# Interface changes in an antibody Fv against a ParA family protein

The starting design is an antibody Fv that sits across strand, loop and helix residues of a ParA family protein from Bacteroidota. All structures and binding outcomes here are computed, not measured, and may be mistaken.

Target: MKTIIAIKNSGNKGKTEIARKLANLLVEVHSDFKPIYPIPFNILKETDFSIVLKIDEKIVGIESQGDPGTNLKTRLETLILEYNCDLIICTCRSRGETVRSISAIANLHKFQTIWDSTYESKICHEEINKLKAEHLYDLMKKLKLT

Starting design: VH: QVQLQESGPGLVKPSETLSLTCTVSGGSVSSSNNIWGWIRQPPGKGLEWIGSIYSEEFTRYNPSLKSRVTISVDTSKNQFSLKMNSMTAADTAVYYCARYNLTVDKGRGNTSTIKEAYWGQGTLVTVSS VL: QSALTQPPSVSGAPGQRVAISCTGSSADIGAGNYVHWYQQLPRTAPKLLIYGSSNRPSGVPDRFSGSQSGTSASLVITGLQPEDEADYFCQSGDFMLPPSVFGTGTKVTVL

Modelled complex:
């Protein structure tokens, strides 16, 4: 079943860092993964990033940039149509253009959507974002999305 | 140091399948940082991208050709190949194999760009009765 | 996507400056996709001349330069030499995809 997991929240709530921690967890746990994009493969450390990798028979895309006006619709369509992703993890804002784009793309291409968010805390942001990434990974495993 | 050499028939009859092979020396077709491509050039005309392959299995094809094109890798012979079905006179061209070395431009958010490109010498394929 | 448009020919005397345009659309060059340039001498394979819109590979003289603005890219040759007489092709890359679309080609003639 083809799936989009969307990490939804307002700006500066740790969405990109959760996506990065999840990306790093995937490559660490699945050391025999096959890199597809970018070429050469790289998970950028200090800015938004986009990757595509193959884990067993599943093609997984992670798109960290979910702000309005960044061509999110086009980037998601590339992941679906050109890279044939089975699972896409992306970020978006709480409402508006980015949520509508994800909903439209999921409907058009017959993807189910799992809407998630970040934990809100005034403390321990690094650990909380790590725990959220681990929870997303467990979700992916339990639902057999990878 | 990387060298590419096309091989295959110079003449193909209409409706038959073209089969070309690119032999790679001075490098490996299995390298994950490189893209292996086929490009053609009809006599006196411009260049047309046919398709590419990387990581031995990930292929992309020109939409106008994709229904009749297959690109594959043979790691034991250090080669990659082009098959094109249903050839017509319009497919008469010089066929090139190529290797692209790519790099990531962090200033454009993981955008890949060509850094180096190596081309074979080209082989003329004529489609004629 | 459609081929990128180049003038069929340009000419100049030795020592002069010539410029070759490569015109795309808001969906390719106008979206910020990289443009690469190739030189093809008669009866030879193309050779990469400019990559990433403005970078020269090792061995390419600094009289060759590239730029990109709006929906167009440009290759400029200064100090034109007789050996620069060749066909020149641009190629556009996609931000997330390997480069695929070629320009229509430009013949440079040295008078």

Numbering is sequential along each chain. All three VH CDRs converge on target Ile39, while CDR-H2 also forms salt bridges to target Lys34, Lys54 and Glu82. In CDR-L3, VL Met96 and Leu97 lie against the target's helical surface. Each design is compared with its parent, the best design up to that point.

## VH Ile35Leu, Thr103Ser and Asn110Tyr

This design is inferior by the score and cannot be placed reliably. In the parent, VH Asn110 of CDR-H3 hydrogen-bonds to the backbone of target Asn42 and Ser50. A bulky tyrosine probably cannot reproduce those bonds, although the other changes may contribute.

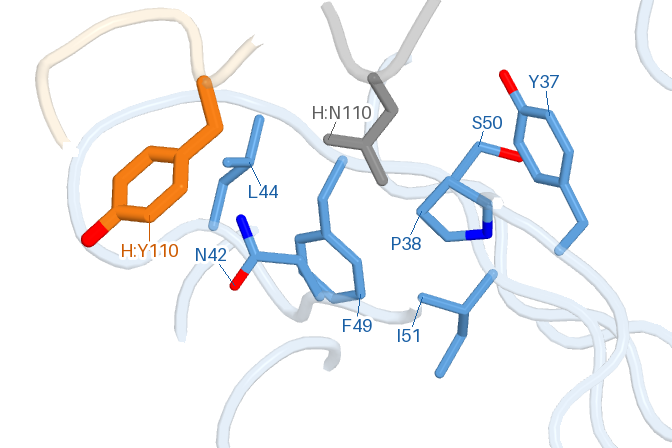
VH Asn110Tyr is overlaid on the parent's pose near target Tyr37, Asn42 and Ser50, with the old side chain gray, the new orange and the target blue. Dashes in these pictures mark polar contacts in a single prediction; the description keeps to bonds found in a majority of the models.

## VH Val104Trp and Lys106Trp, VL Phe95Trp

By the score, the added tryptophans are inferior, and the pose becomes uncertain. Beforehand, VH Val104 rests on target Pro38 and Pro40, VH Lys106 meets target Leu44, and VL Phe95 grazes target Tyr37. The indole rings may be too large to fit together.

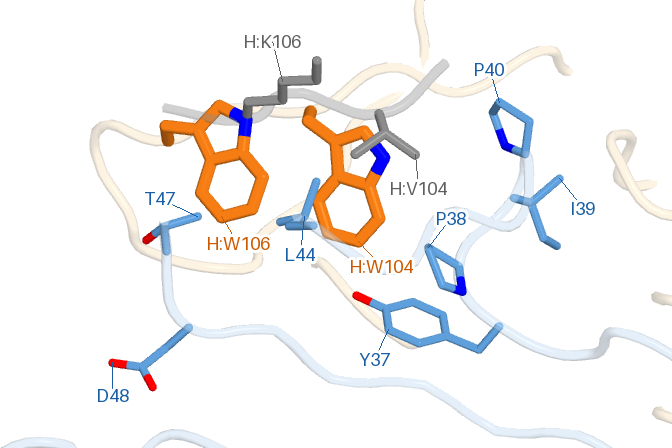
VH Val104Trp and Lys106Trp appear with target Pro38, Pro40 and Leu44.

## VH Leu102Val and Val104Ile, VL Met96Ile

These conservative changes prove inferior by the score, with no dependable pose. The parent's VH residues cover target Pro38 to Pro40, while VL Met96 fits among target Tyr37, Arg75, Thr78 and Leu79. All three positions stay hydrophobic, which suggests that shape matters.

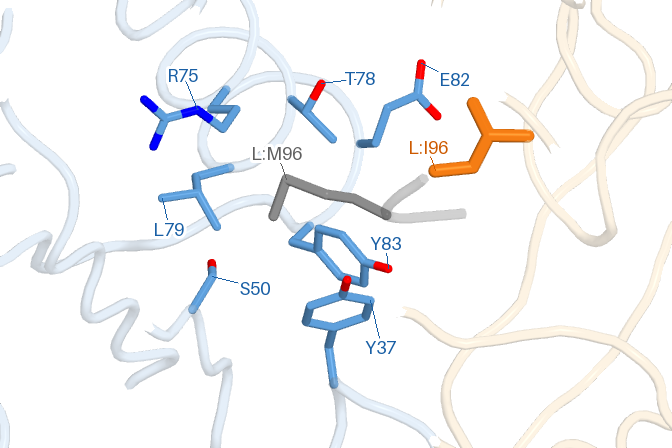
VL Met96Ile is overlaid on the parent's pose among target Tyr37, Arg75 and Leu79.

## VH Asn33Tyr

This single change is inferior by the score. VH Asn33 in CDR-H1 only brushes target Ile39 and Pro40, and the tyrosine design has no settled placement, so the contacts offer no clear explanation.

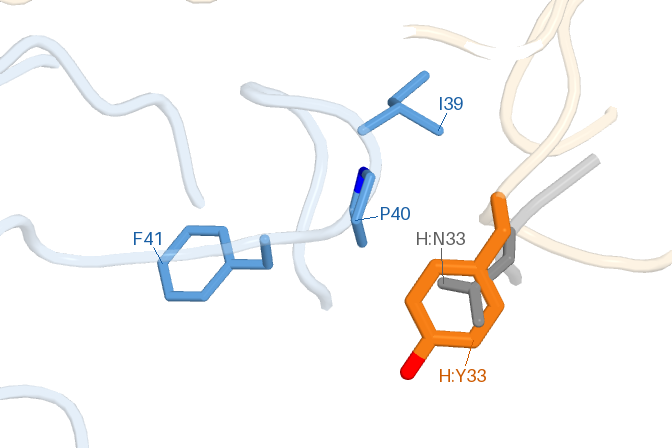
VH Asn33Tyr appears beside target Ile39, Pro40 and Phe41.

## VH Arg60Trp, Lys106Thr and Gly107Ser

The design is superior by the score and becomes the parent. VH position 60 in CDR-H2 trades a salt bridge with target Glu82 for packing against target Tyr83. VH Thr106 gives up the lysine's contact with target Leu44, and VH position 107 still makes no lasting contact. Aromatic packing may be worth more here than the charge pair, but its effect is not isolated.

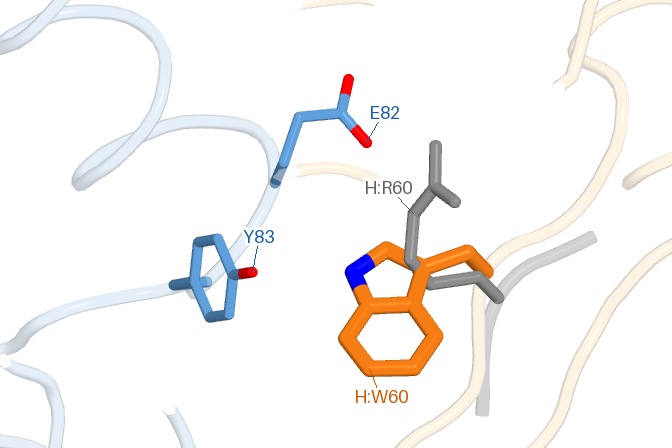
VH Arg60Trp appears with target Glu82 and Tyr83.

## VH Ile35Thr

Threonine is inferior by the score and leaves the pose unresolved. VH Ile35 in CDR-H1 lies against target Ile39, and a smaller, polar side chain probably suits that hydrophobic partner less well.

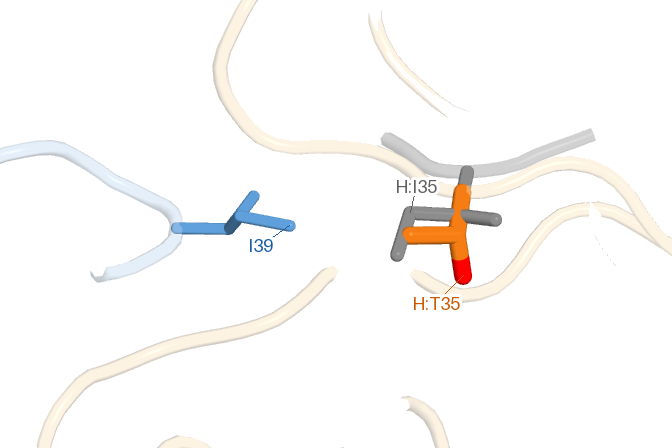
VH Ile35Thr appears beside target Ile39.

## VH Ser32Asn, Tyr54Pro and Phe58Tyr

The result is far inferior by the score, and no reliable pose emerges. In the parent, VH Tyr54 and Phe58 both cover target Ile36, while VH Ser32 skims target Ile39. Proline restricts the backbone and may distort CDR-H2, though the three effects cannot be separated.

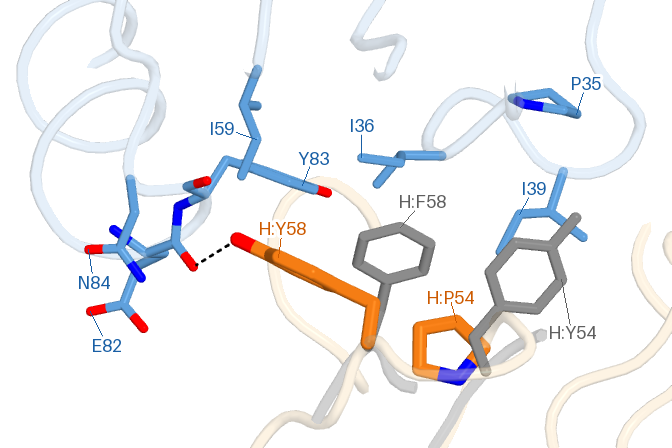
VH Phe58Tyr and Tyr54Pro appear with target Ile36, Ile39 and Tyr83.

## VH Tyr54Asn

This change is far superior by the score and is carried forward. The tyrosine presses on target Ile36 and Ile39, whereas asparagine makes only glancing contact. VH Glu56 now reaches target Lys34 and Pro35, and VH Phe58 meets target Tyr83, although the salt bridge from VH Glu57 to target Lys54 is among the contacts lost. Removing the ring plausibly lets CDR-H2 settle more favorably.

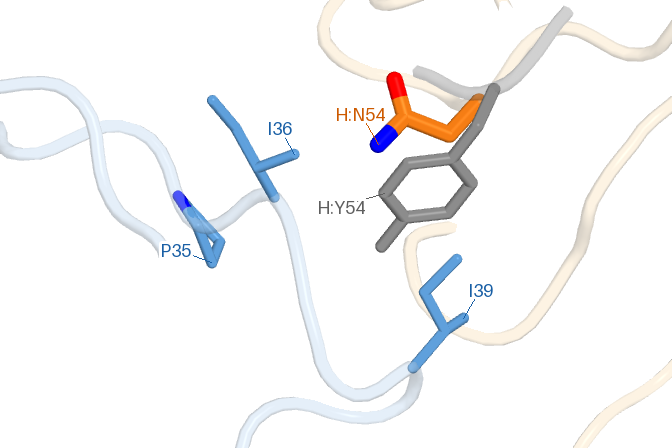
VH Tyr54Asn appears with target Pro35, Ile36 and Ile39.

## VH Thr103Gly

By the score, glycine is inferior. Both residues scarcely reach target Ile39 and Pro40, but elsewhere in CDR-H3, VH Thr106 and Ser112 lose the packing they have in this parent against target Leu44 and Ile39, respectively. Threonine may help hold the loop's shape.

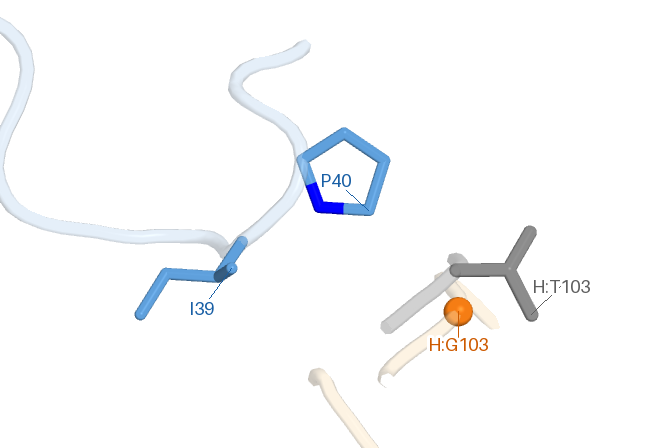
VH Thr103Gly appears near target Ile39 and Pro40.

## VH Leu102Phe, VL Phe95Gly

The pair is inferior by the score. VH Phe102 contacts target Ile39, as leucine does. VL Gly95 loses the ring's packing against target Arg75 and gains a backbone hydrogen bond to target Tyr37, while VH Ser112 loses its own bond to that tyrosine. The exchange may not repay the lost packing.

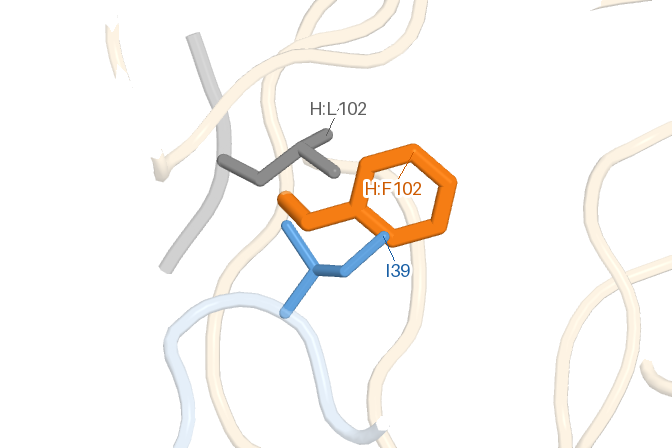
VH Leu102Phe appears beside target Ile39.

## VH Ile35Leu and Glu56Tyr, VL Asp94Ser

This combination is superior by the score, and all three changes are kept. VH Tyr56 lies against target Lys34 and Pro35, as glutamate does, but a ring may better suit their aliphatic surfaces. VH position 35 still only grazes target Ile39, and VL position 94 remains without steady contact. Nearby, VH Trp60 gains packing against target Ile36. No single change can take the credit.

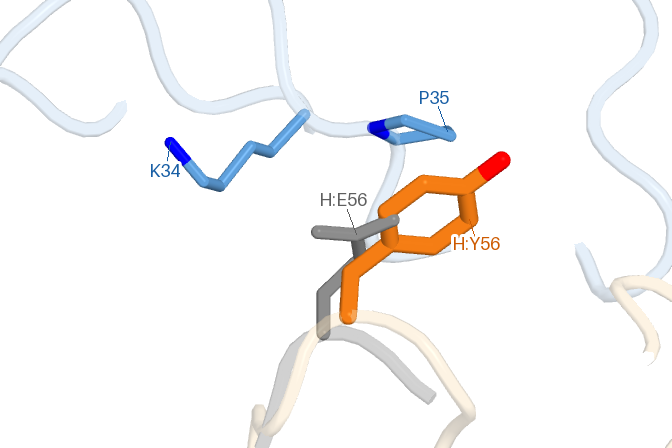
VH Glu56Tyr appears with target Lys34 and Pro35.

## VH Trp60Phe and Thr111Trp, VL Phe95Gln

The design is inferior to its parent by the score. VH Trp60 spans target Ile36, Ile39 and Tyr83 and hydrogen-bonds to the tyrosine. Phenylalanine, smaller and lacking the indole NH, keeps only the packing with that tyrosine. This is a plausible cause, since VH position 111 still skims target Tyr37 and VL position 95 still meets target Arg75.

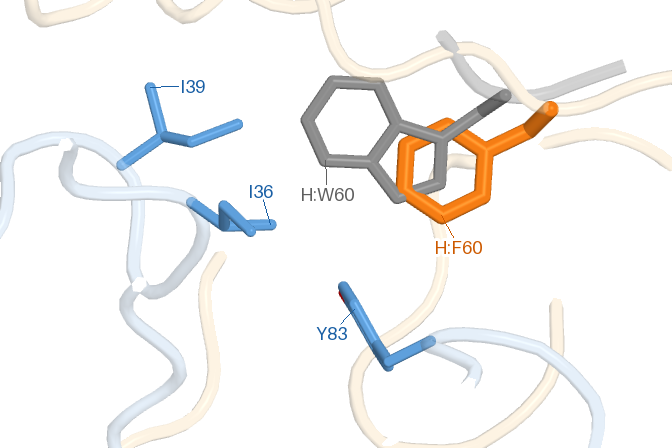
VH Trp60Phe appears with target Ile36, Ile39 and Tyr83.

## VH Ser112Gly, VL Leu97Gly

Together the glycines are superior by the score, giving a new parent. VH Gly112 gives up serine's contacts with target Tyr37 and hydrogen-bonds to target Ile39 backbone to backbone. VL Gly97 sheds leucine's packing against target Thr78, Glu82 and Tyr83. Meanwhile, VH Leu35 closes on target Ile39, and VH Asn54 bonds to the backbone of target Pro35. Less bulk may allow a closer fit along this stretch.

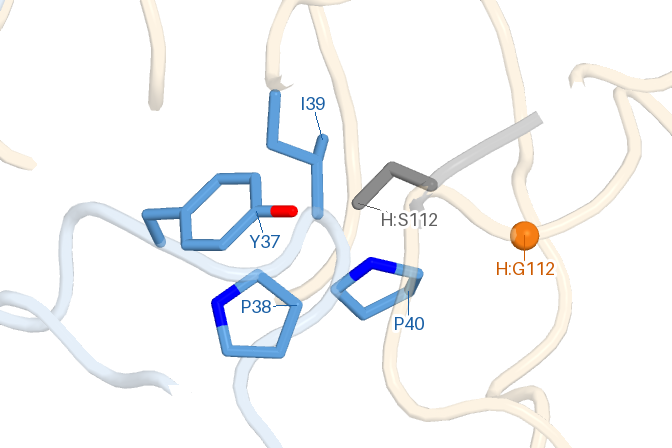
VH Ser112Gly appears with target Tyr37 through Pro40.

## VH Asn54Ile

Isoleucine is inferior by the score. It replaces the hydrogen bond to the backbone of target Pro35 with packing against target Ile39. VH Leu35 loses its hold on that residue, as does VH Trp60 on target Ile36. Like tyrosine earlier, isoleucine may make its contact at its neighbors' expense.

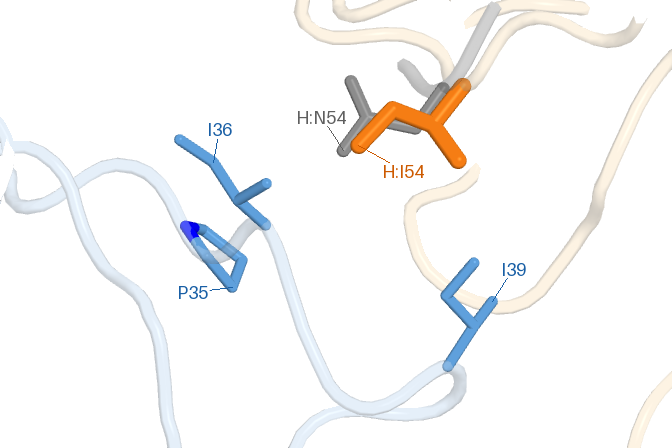
VH Asn54Ile appears with target Pro35, Ile36 and Ile39.

## The final design

The best design carries VH Ile35Leu, Tyr54Asn, Glu56Tyr, Arg60Trp, Lys106Thr, Gly107Ser and Ser112Gly, with VL Asp94Ser and Leu97Gly. It is far superior to the start by the score, and its interface is predicted with confidence.

Final design: VH: QVQLQESGPGLVKPSETLSLTCTVSGGSVSSSNNLWGWIRQPPGKGLEWIGSINSYEFTWYNPSLKSRVTISVDTSKNQFSLKMNSMTAADTAVYYCARYNLTVDTSRGNTGTIKEAYWGQGTLVTVSS VL: QSALTQPPSVSGAPGQRVAISCTGSSADIGAGNYVHWYQQLPRTAPKLLIYGSSNRPSGVPDRFSGSQSGTSASLVITGLQPEDEADYFCQSGSFMGPPSVFGTGTKVTVL

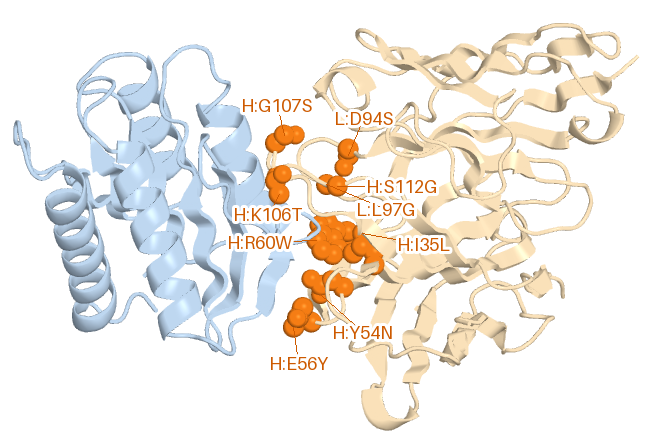
The final complex shows the target in pale blue and the binder in pale orange, with side chains that differ from the start as orange spheres.

## What the predictions favor

The predictions favor hydrophobic cover over target Ile36, Ile39, Pro40 and Tyr83, supplied by aromatic VH Phe58 and Trp60 and aliphatic VH Leu35, Leu102 and Val104. VH Tyr56 extends this surface to target Lys34 and Pro35, while VL Phe95 and flexible VL Met96 engage the helix around target Arg75.

Between these contacts, small residues are favored. The clearest case, tested alone, is polar VH Asn54. Glycines at VH 112 and VL 97 are supported only as a pair.

The predictions disfavor tyrosine or isoleucine at VH 54, threonine at VH 35, tyrosine at VH 33 and glycine at VH 103. Combined changes also argue, less firmly, against proline at VH 54, shrinking VH Trp60 and adding large aromatic side chains to CDR-H3.